Side-chain choices in a minibinder against a bacterial IS200-like transposase domain

The surface that the binder covers is an exposed strand edge, flanked by charged loops and aromatic side chains, on a bacterial transposase IS200-like domain-containing protein. All complexes described here are computer models, and the binding outcomes are predictions drawn from them, not measurements.

Target sequence: MKFDPRIHNRQSIRLRGYDYSQAGAYFLTTCAQDRKCVFGTIENGVMIANEFGDIVYEYWQKIPEHFPNIEIDLAVVMPNHFHGILVIGDRYFDNDDSRDGGKTPPLRKPILGQIVGYFKYQTTKSINKIRNQMGVKIWQRNYYDHIIRTEESLENLREYILHNPLRWDIDQLHPNNPSKW

Starting binder, 75 residues: SLQAAIQRFKRETEAEAARRGIRRIEVRVEGSGLRISVAGKGDLHFNFDPDDENPSESTLISSLAFIAMFLAGRR

Backbone model:
Amino acid sequence: MKFDPRIHNRQSIRLRGYDYSQAGAYFLTTCAQDRKCVFGTIENGVMIANEFGDIVYEYWQKIPEHFPNIEIDLAVVMPNHFHGILVIGDRYFDNDDSRDGGKTPPLRKPILGQIVGYFKYQTTKSINKIRNQMGVKIWQRNYYDHIIRTEESLENLREYILHNPLRWDIDQLHPNNPSKW
Amino acid sequence: SLQAAIQRFKRETEAEAARRGIRRIEVRVEGSGLRISVAGKGDLHFNFDPDDENPSESTLISSLAFIAMFLAGRR
């Protein structure tokens, strides 16, 4: 069965001598401020995004245009949070043939934070312009990532994303569910 | 302060793992975040905003809810 080219890249020779976490897939989660359901509603297990939810998904789709070494995979906009899978390439950003000493390869952690910052900034700016509420926070200031190290984990997280709207009532981030352990 | 919030979050994560009987967990401060490693489940990283000197209680509550999902073994 032919599958996502990103899985073929995980099977490349880059596993030899590389920190695979720098070339892998990441599962990302961002949450709305105060868990407010600002992006839409779930109806009969289906996410019905409002215009703010549509903006979130649109900027997710634009990430590769702004960050050329980044590929996106599945994502879901939920009423008060977002999950997405993205893949960070392993190329060094400096491709100068005459410089090989002393250069440190780009760290995926800083680029991941830059991508999330871009995503949050652009979505917040656009949403607040529409609702005429400049400076109001949309997102919590933190984010969560989980490094995807196997094809099985990738498949499990893709299935989680696809089924997330069906499981909204029991989602731990649902405003009506207990937030305590 | 941010560092106080990170240390509180680390302690609460460790306590929750202990209550659940999870034995092979490591919770490590990394920069302005936490890396939570459970054998067989991989790593979850929480990335606090380094400029957020006093993370909101809502942020901490949401983070603990997400950790509970991770510790329950669905990721």

The binder's third strand pairs with the target's edge, with backbone hydrogen bonds from His45 and Asn47 to target Asp145 and Tyr143. In the following loop, Asp49 and Asp52 form salt bridges with target Arg141. The binder's second helix lies across target Arg35, Gln140, Tyr144, Gln172 and Trp181. This design is the first running best.

1. Glu16Val+His45Asn replaces a glutamate resting on target Trp181 and a histidine that pairs with target Asp145 and hydrogen-bonds to target Lys109. Introduce both and what you get is no real shift in predicted binding, so neither is kept. The Trp181 and Lys109 contacts of these positions disappear, but Asn45 preserves the backbone pairing and adds a hydrogen bond to Asp145, which may compensate.

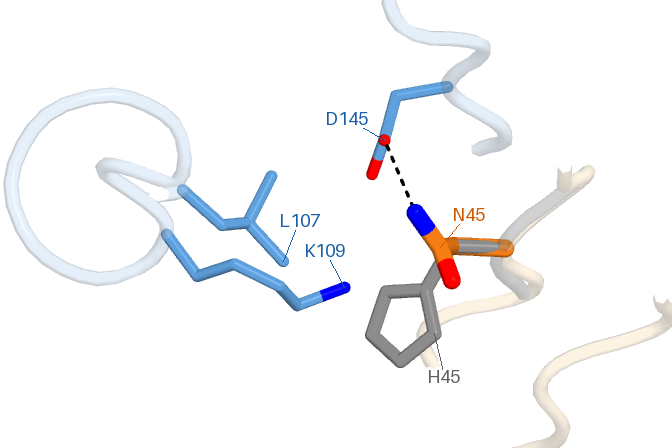
His45Asn near target Lys109 and Asp145, with the old side chain in gray, the new one in orange and target residues in blue. In every panel, a dashed line is a polar contact in that particular model; the text goes by what most predictions agree on, which may be fewer bonds.

2. Leu44Lys changes a third-strand residue that only grazes target Asp145 and His146. The likely effect is that predicted binding gets neither stronger nor weaker, and leucine stays. The lysine lies against target Tyr144 and His146, while binder Phe46 loses its packing on Tyr144, so gains and losses may cancel.

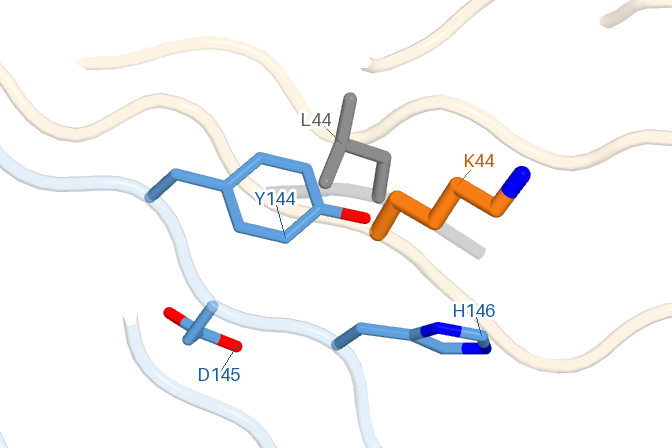
Leu44Lys beside target Tyr144, Asp145 and His146.

3. Phe48Val+Arg75Ala shortens a loop residue that brushes target Asn142 and the binder's last residue, which has no stable partner. This variant's modelled binding is on par with that of the running best, and it is set aside. Val48 still brushes Asn142 and Ala75 remains free, suggesting that neither original side chain contributes much.

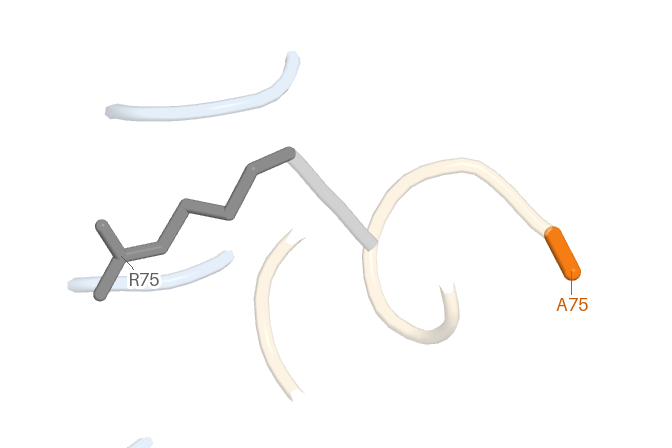
Arg75Ala, with the old binder laid onto the new pose and no target residue near enough to draw.

4. Asp51Tyr+Asp52Asn removes two negative charges from the binder loop facing target Arg141, which Asp51 skims and Asp52 holds in a salt bridge. The predicted outcome for engagement of the target is a loss, and both aspartates stay. The variant cannot be placed reliably, so its contacts are unknown. Losing the charge pair is a plausible cause, although the tyrosine may also matter.

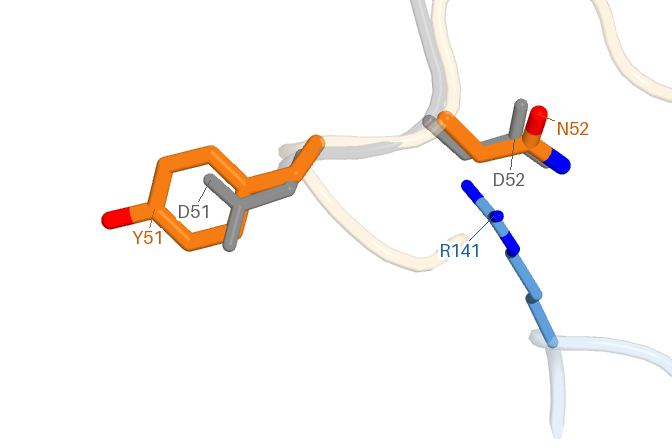
Asp51Tyr+Asp52Asn with target Arg141.

5. Phe46Pro+Ile61Val alters a strand residue packed against target Tyr144 and a second-helix residue just within reach of target Ser179. If both are introduced, binding is expected to stay about the same, so the running best is unchanged. Pro46 still meets Tyr144, and Val61 settles against Ser179. A large aromatic ring seems dispensable at position 46.

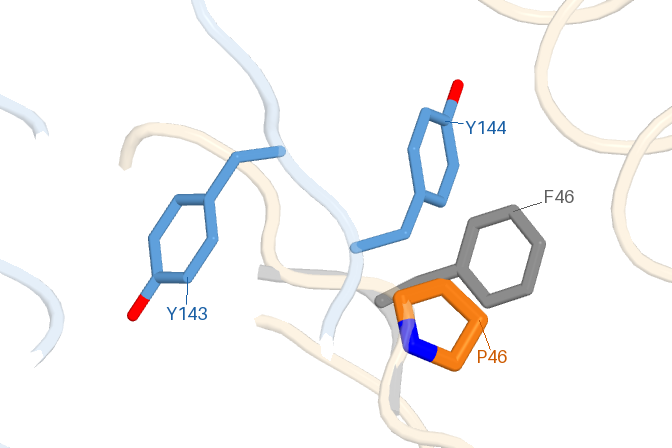
Phe46Pro beside target Tyr143 and Tyr144.

6. Met69Tyr+Arg75Ile changes a second-helix methionine lying on target Tyr160 and Gln172, along with the unengaged terminal arginine. Predicted consequence: strengthened binding, and the pair is carried forward. Tyr69 rests on target Asp171 and Gln172, while Ile75 reaches target Phe27, Leu157 and Tyr160. That hydrophobic patch probably suits isoleucine better than a charged arginine or a short alanine, but the trial does not separate the two substitutions.

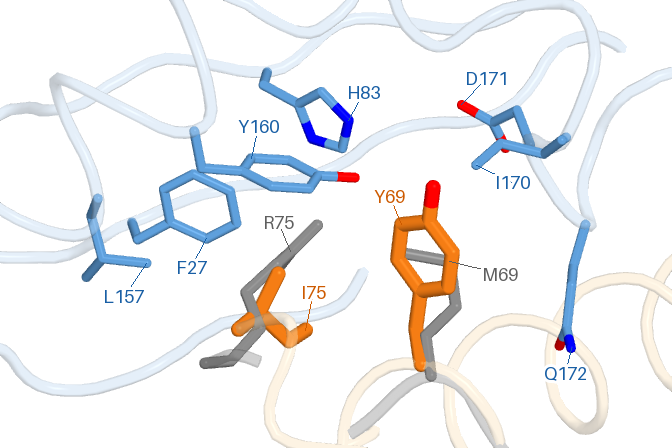
Met69Tyr+Arg75Ile among target Phe27, Leu157, Tyr160, Asp171 and Gln172.

7. Ser62Asn enlarges a second-helix residue that hydrogen-bonds to target Gln140. Introduce it and what you get is a decline in predicted binding, so serine is retained. Asn62 bonds to target Arg35 instead, and binder Ser58 loses its contacts with target Asp34 and Gln140. In this setting, the larger side chain appears to disturb the neighbouring turn of the helix.

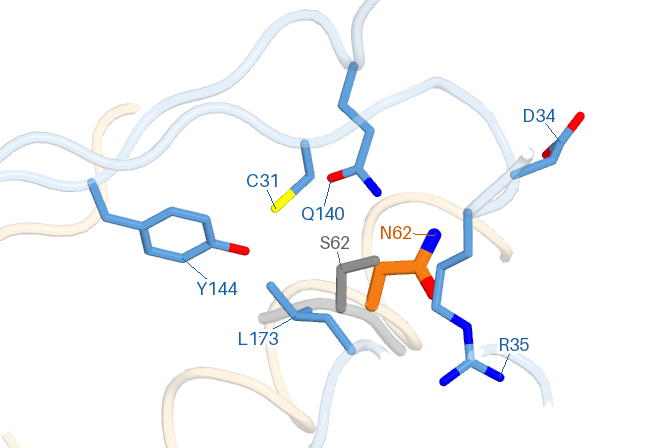
Ser62Asn with target Asp34, Arg35 and Gln140.

8. Phe66Ile replaces a second-helix ring that sits against target Thr29, His83 and Tyr144. The likely effect is that modelled binding gets stronger, and this becomes the running best. Ile66 keeps only Tyr144 of those partners, but both it and binder Ala65 now meet target Leu173. The smaller, branched side chain may let the helix seat more comfortably.

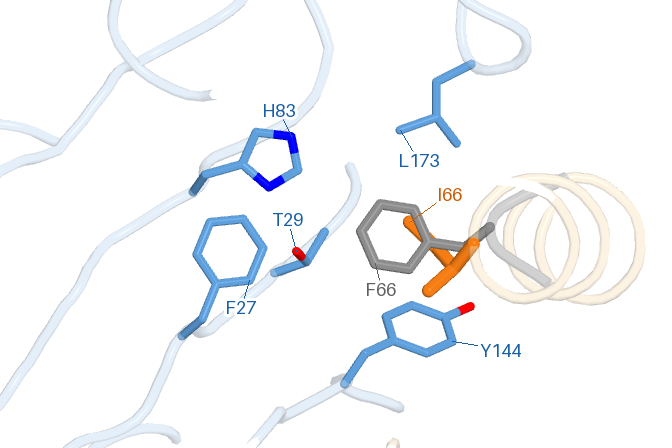
Phe66Ile among target Thr29, His83, Tyr144 and Leu173.

9. Ser62Met substitutes for a serine that now touches target Cys31 as well as bonding to target Gln140. This variant's computed binding is weaker than that of the running best, and it is dropped. Methionine contacts target Cys31, Arg35, Gln140 and Leu173, but the hydrogen bond is gone. Extra packing apparently does not repay leaving a polar group without its partner.

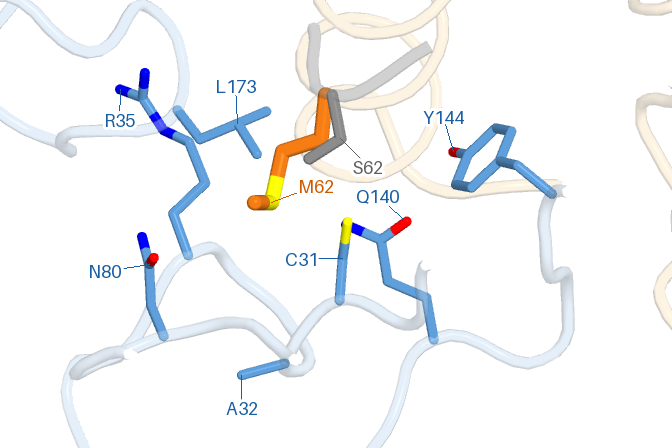
Ser62Met with target Cys31, Arg35, Gln140 and Leu173.

10. Thr59Phe+Ser62Trp replaces the same serine and a threonine one turn earlier, which lightly touches target Gln140, Asn142 and Tyr144. The predicted outcome for engagement is a large loss, and neither is kept. Phe59 lies on Asn142, and Trp62 spreads across target Cys31, Arg35, His81, Gln140, Tyr144 and Leu173 without the serine's hydrogen bond. Binder Ser63 loses packing and a backbone hydrogen bond to Tyr144, which suggests crowding by one ring or both.

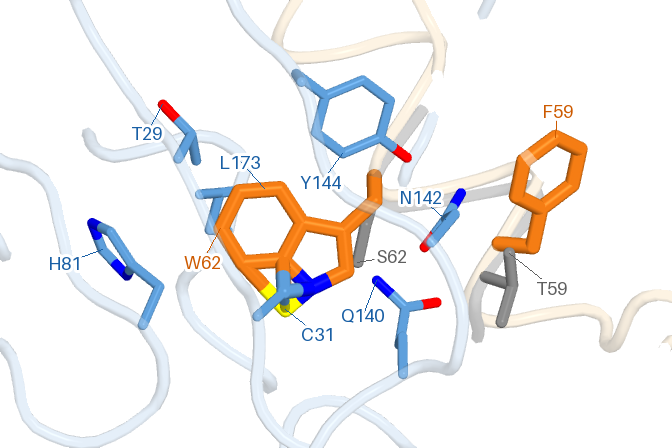
Thr59Phe+Ser62Trp among target Cys31, His81, Gln140, Asn142 and Tyr144.

11. Ser62Leu puts a branched hydrocarbon where serine meets target Cys31 and Gln140. If it is introduced, binding is predicted to weaken greatly, so serine stays. Leucine has the same partners as methionine and likewise lacks the Gln140 hydrogen bond. Farther away, binder His45, Asn47 and Tyr69 each lose a hydrogen bond to the target, perhaps because the less adaptable leucine shifts the whole binder.

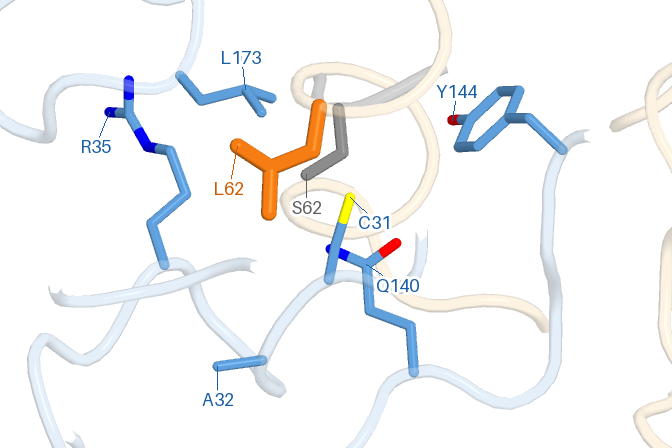
Ser62Leu with target Cys31, Arg35, Gln140 and Leu173.

12. Ser62Asn again replaces the serine at target Cys31 and Gln140, now with Ile66 in the binder. Predicted consequence: strengthened binding, and Asn62 joins the running best. Its amide can serve two partners, and here the residue hydrogen-bonds to both target Arg35 and Gln140 while packing against target Cys31 and Leu173. Only position 66 differs from trial 7, so removing that ring probably makes room for this arrangement. The value of a substitution can depend on its neighbours.

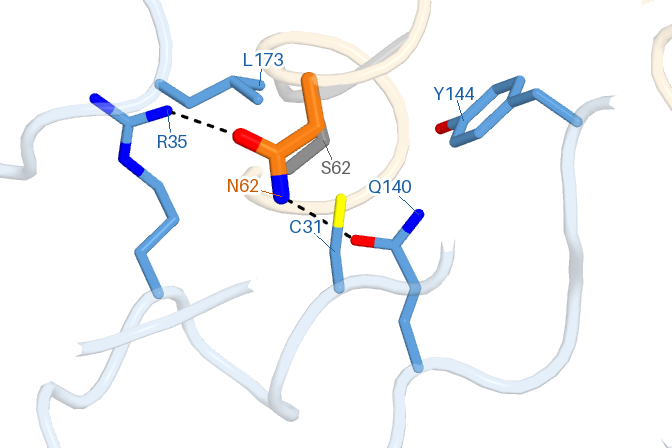
Ser62Asn with target Cys31, Arg35, Gln140 and Leu173.

13. Glu12Met+Thr59Gln changes a first-helix residue that grazes target Trp181 and the threonine now resting on target Gln140. Introduce the pair and predicted binding declines, so it is discarded. Met12 finds no lasting partner, Gln59 only skims target Arg141 and Asn142, and binder Ser58 and Asn62 lose some packing. This end of the second helix may loosen, though either substitution could be responsible.

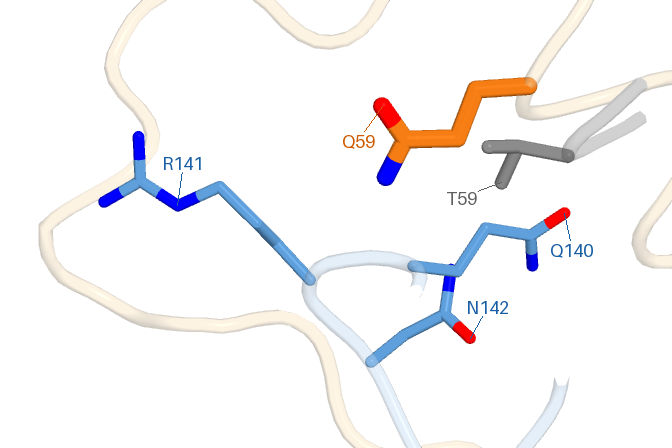
Thr59Gln near target Gln140, Arg141 and Asn142.

14. Leu44Arg replaces the strand leucine at the fringe of target Asp145 and His146. The likely effect is that computed binding gets weaker, and leucine remains. Arginine lies on target Tyr144 and His146, as lysine does in trial 2, while binder Ser58 and Thr59 lose packing. The local contacts do not explain why the two positive side chains fare differently, and the surrounding designs also differ.

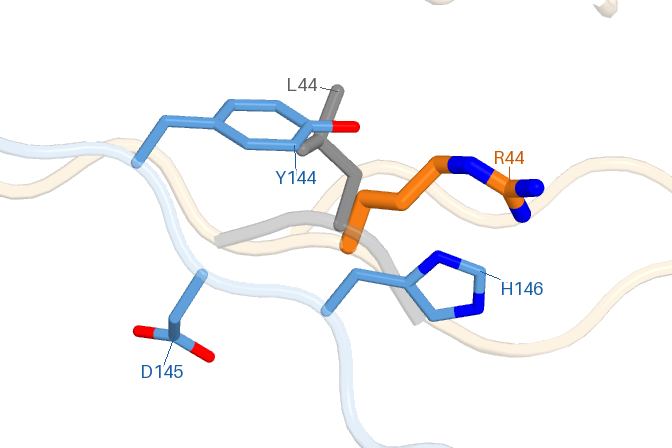
Leu44Arg beside target Tyr144, Asp145 and His146.

15. Gly33Val adds a side chain in the binder's second strand, at a position with no regular target contact. This variant's predicted binding is stronger than that of the running best, which it replaces. Val33 does not engage the target either, so contacts offer no explanation. Valine favors strand conformations and might steady the binder's own fold.

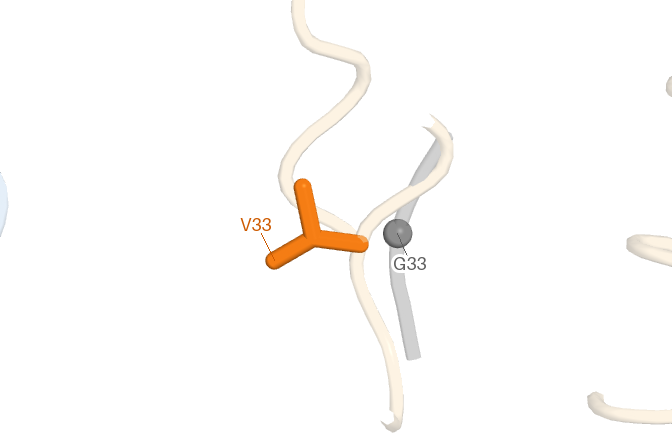
Gly33Val, with no target residue close enough to be shown.

16. Phe46Val+Leu64Arg exchanges the ring on target Tyr144 and a second-helix leucine on target Trp181. The predicted outcome for engagement is an improvement, and both are kept. Val46 maintains the Tyr144 contact, and binder Lys41 and Asp43 gain backbone hydrogen bonds to target His146 and Ile147. Arg64 runs along target Lys180 and Trp181 and hydrogen-bonds to target Ser179. Longer strand pairing, the arginine's reach, or both may account for the gain.

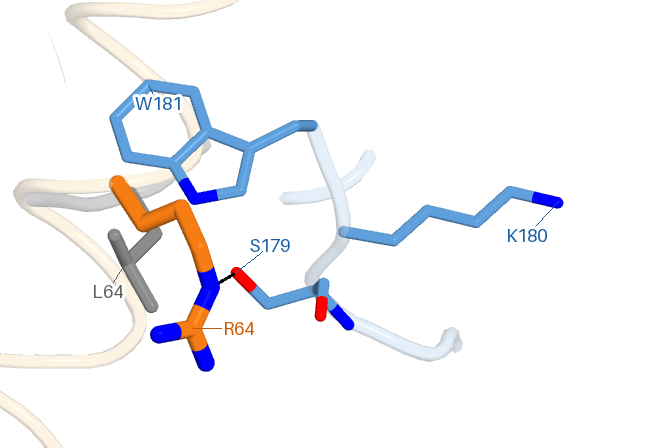
Leu64Arg with target Ser179, Lys180 and Trp181.

The best design overall carries Gly33Val+Phe46Val+Ser62Asn+Leu64Arg+Phe66Ile+Met69Tyr+Arg75Ile. It is predicted to bind far better than the start, and its interface is modelled with confidence.

Final sequence: SLQAAIQRFKRETEAEAARRGIRRIEVRVEGSVLRISVAGKGDLHVNFDPDDENPSESTLINSRAIIAYFLAGRI

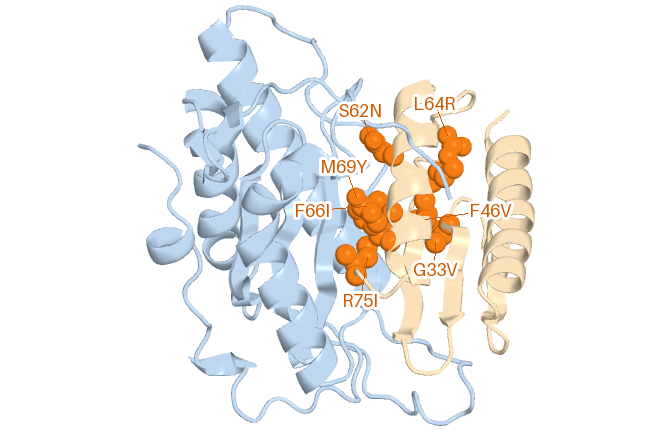
The whole final complex, with the target in pale blue, the binder in pale orange and side chains that differ from the start as orange spheres.

Against this target, the predictions favor a binder strand that pairs through positions 43, 45 and 47 with target Ile147, Asp145 and Tyr143, followed by aspartates at 49 and 52 for target Arg141. A small hydrophobic residue suffices at binder position 46. Away from the interface, valine is preferred to glycine at 33.

Along the binder's second helix, they favor a compact hydrogen-bonding residue at 62 for target Gln140, with asparagine preferred when isoleucine occupies 66 against target Tyr144 and Leu173. Binder Ser63 supplies further hydrogen bonds to target Asn142 and Tyr144. The favored design also has arginine at 64 by target Ser179 and Trp181, tyrosine at 69 by target Asp171 and Gln172, and isoleucine at 75 on the hydrophobic patch, although each was tested only in a pair.

The predictions argue against bulky nonpolar residues at binder position 62, arginine at 44, and removing the charges at 51 and 52 together. Both pairs that enlarge Thr59 also rank lower. On this surface, added packing appears to help most when the existing polar contacts keep their partners.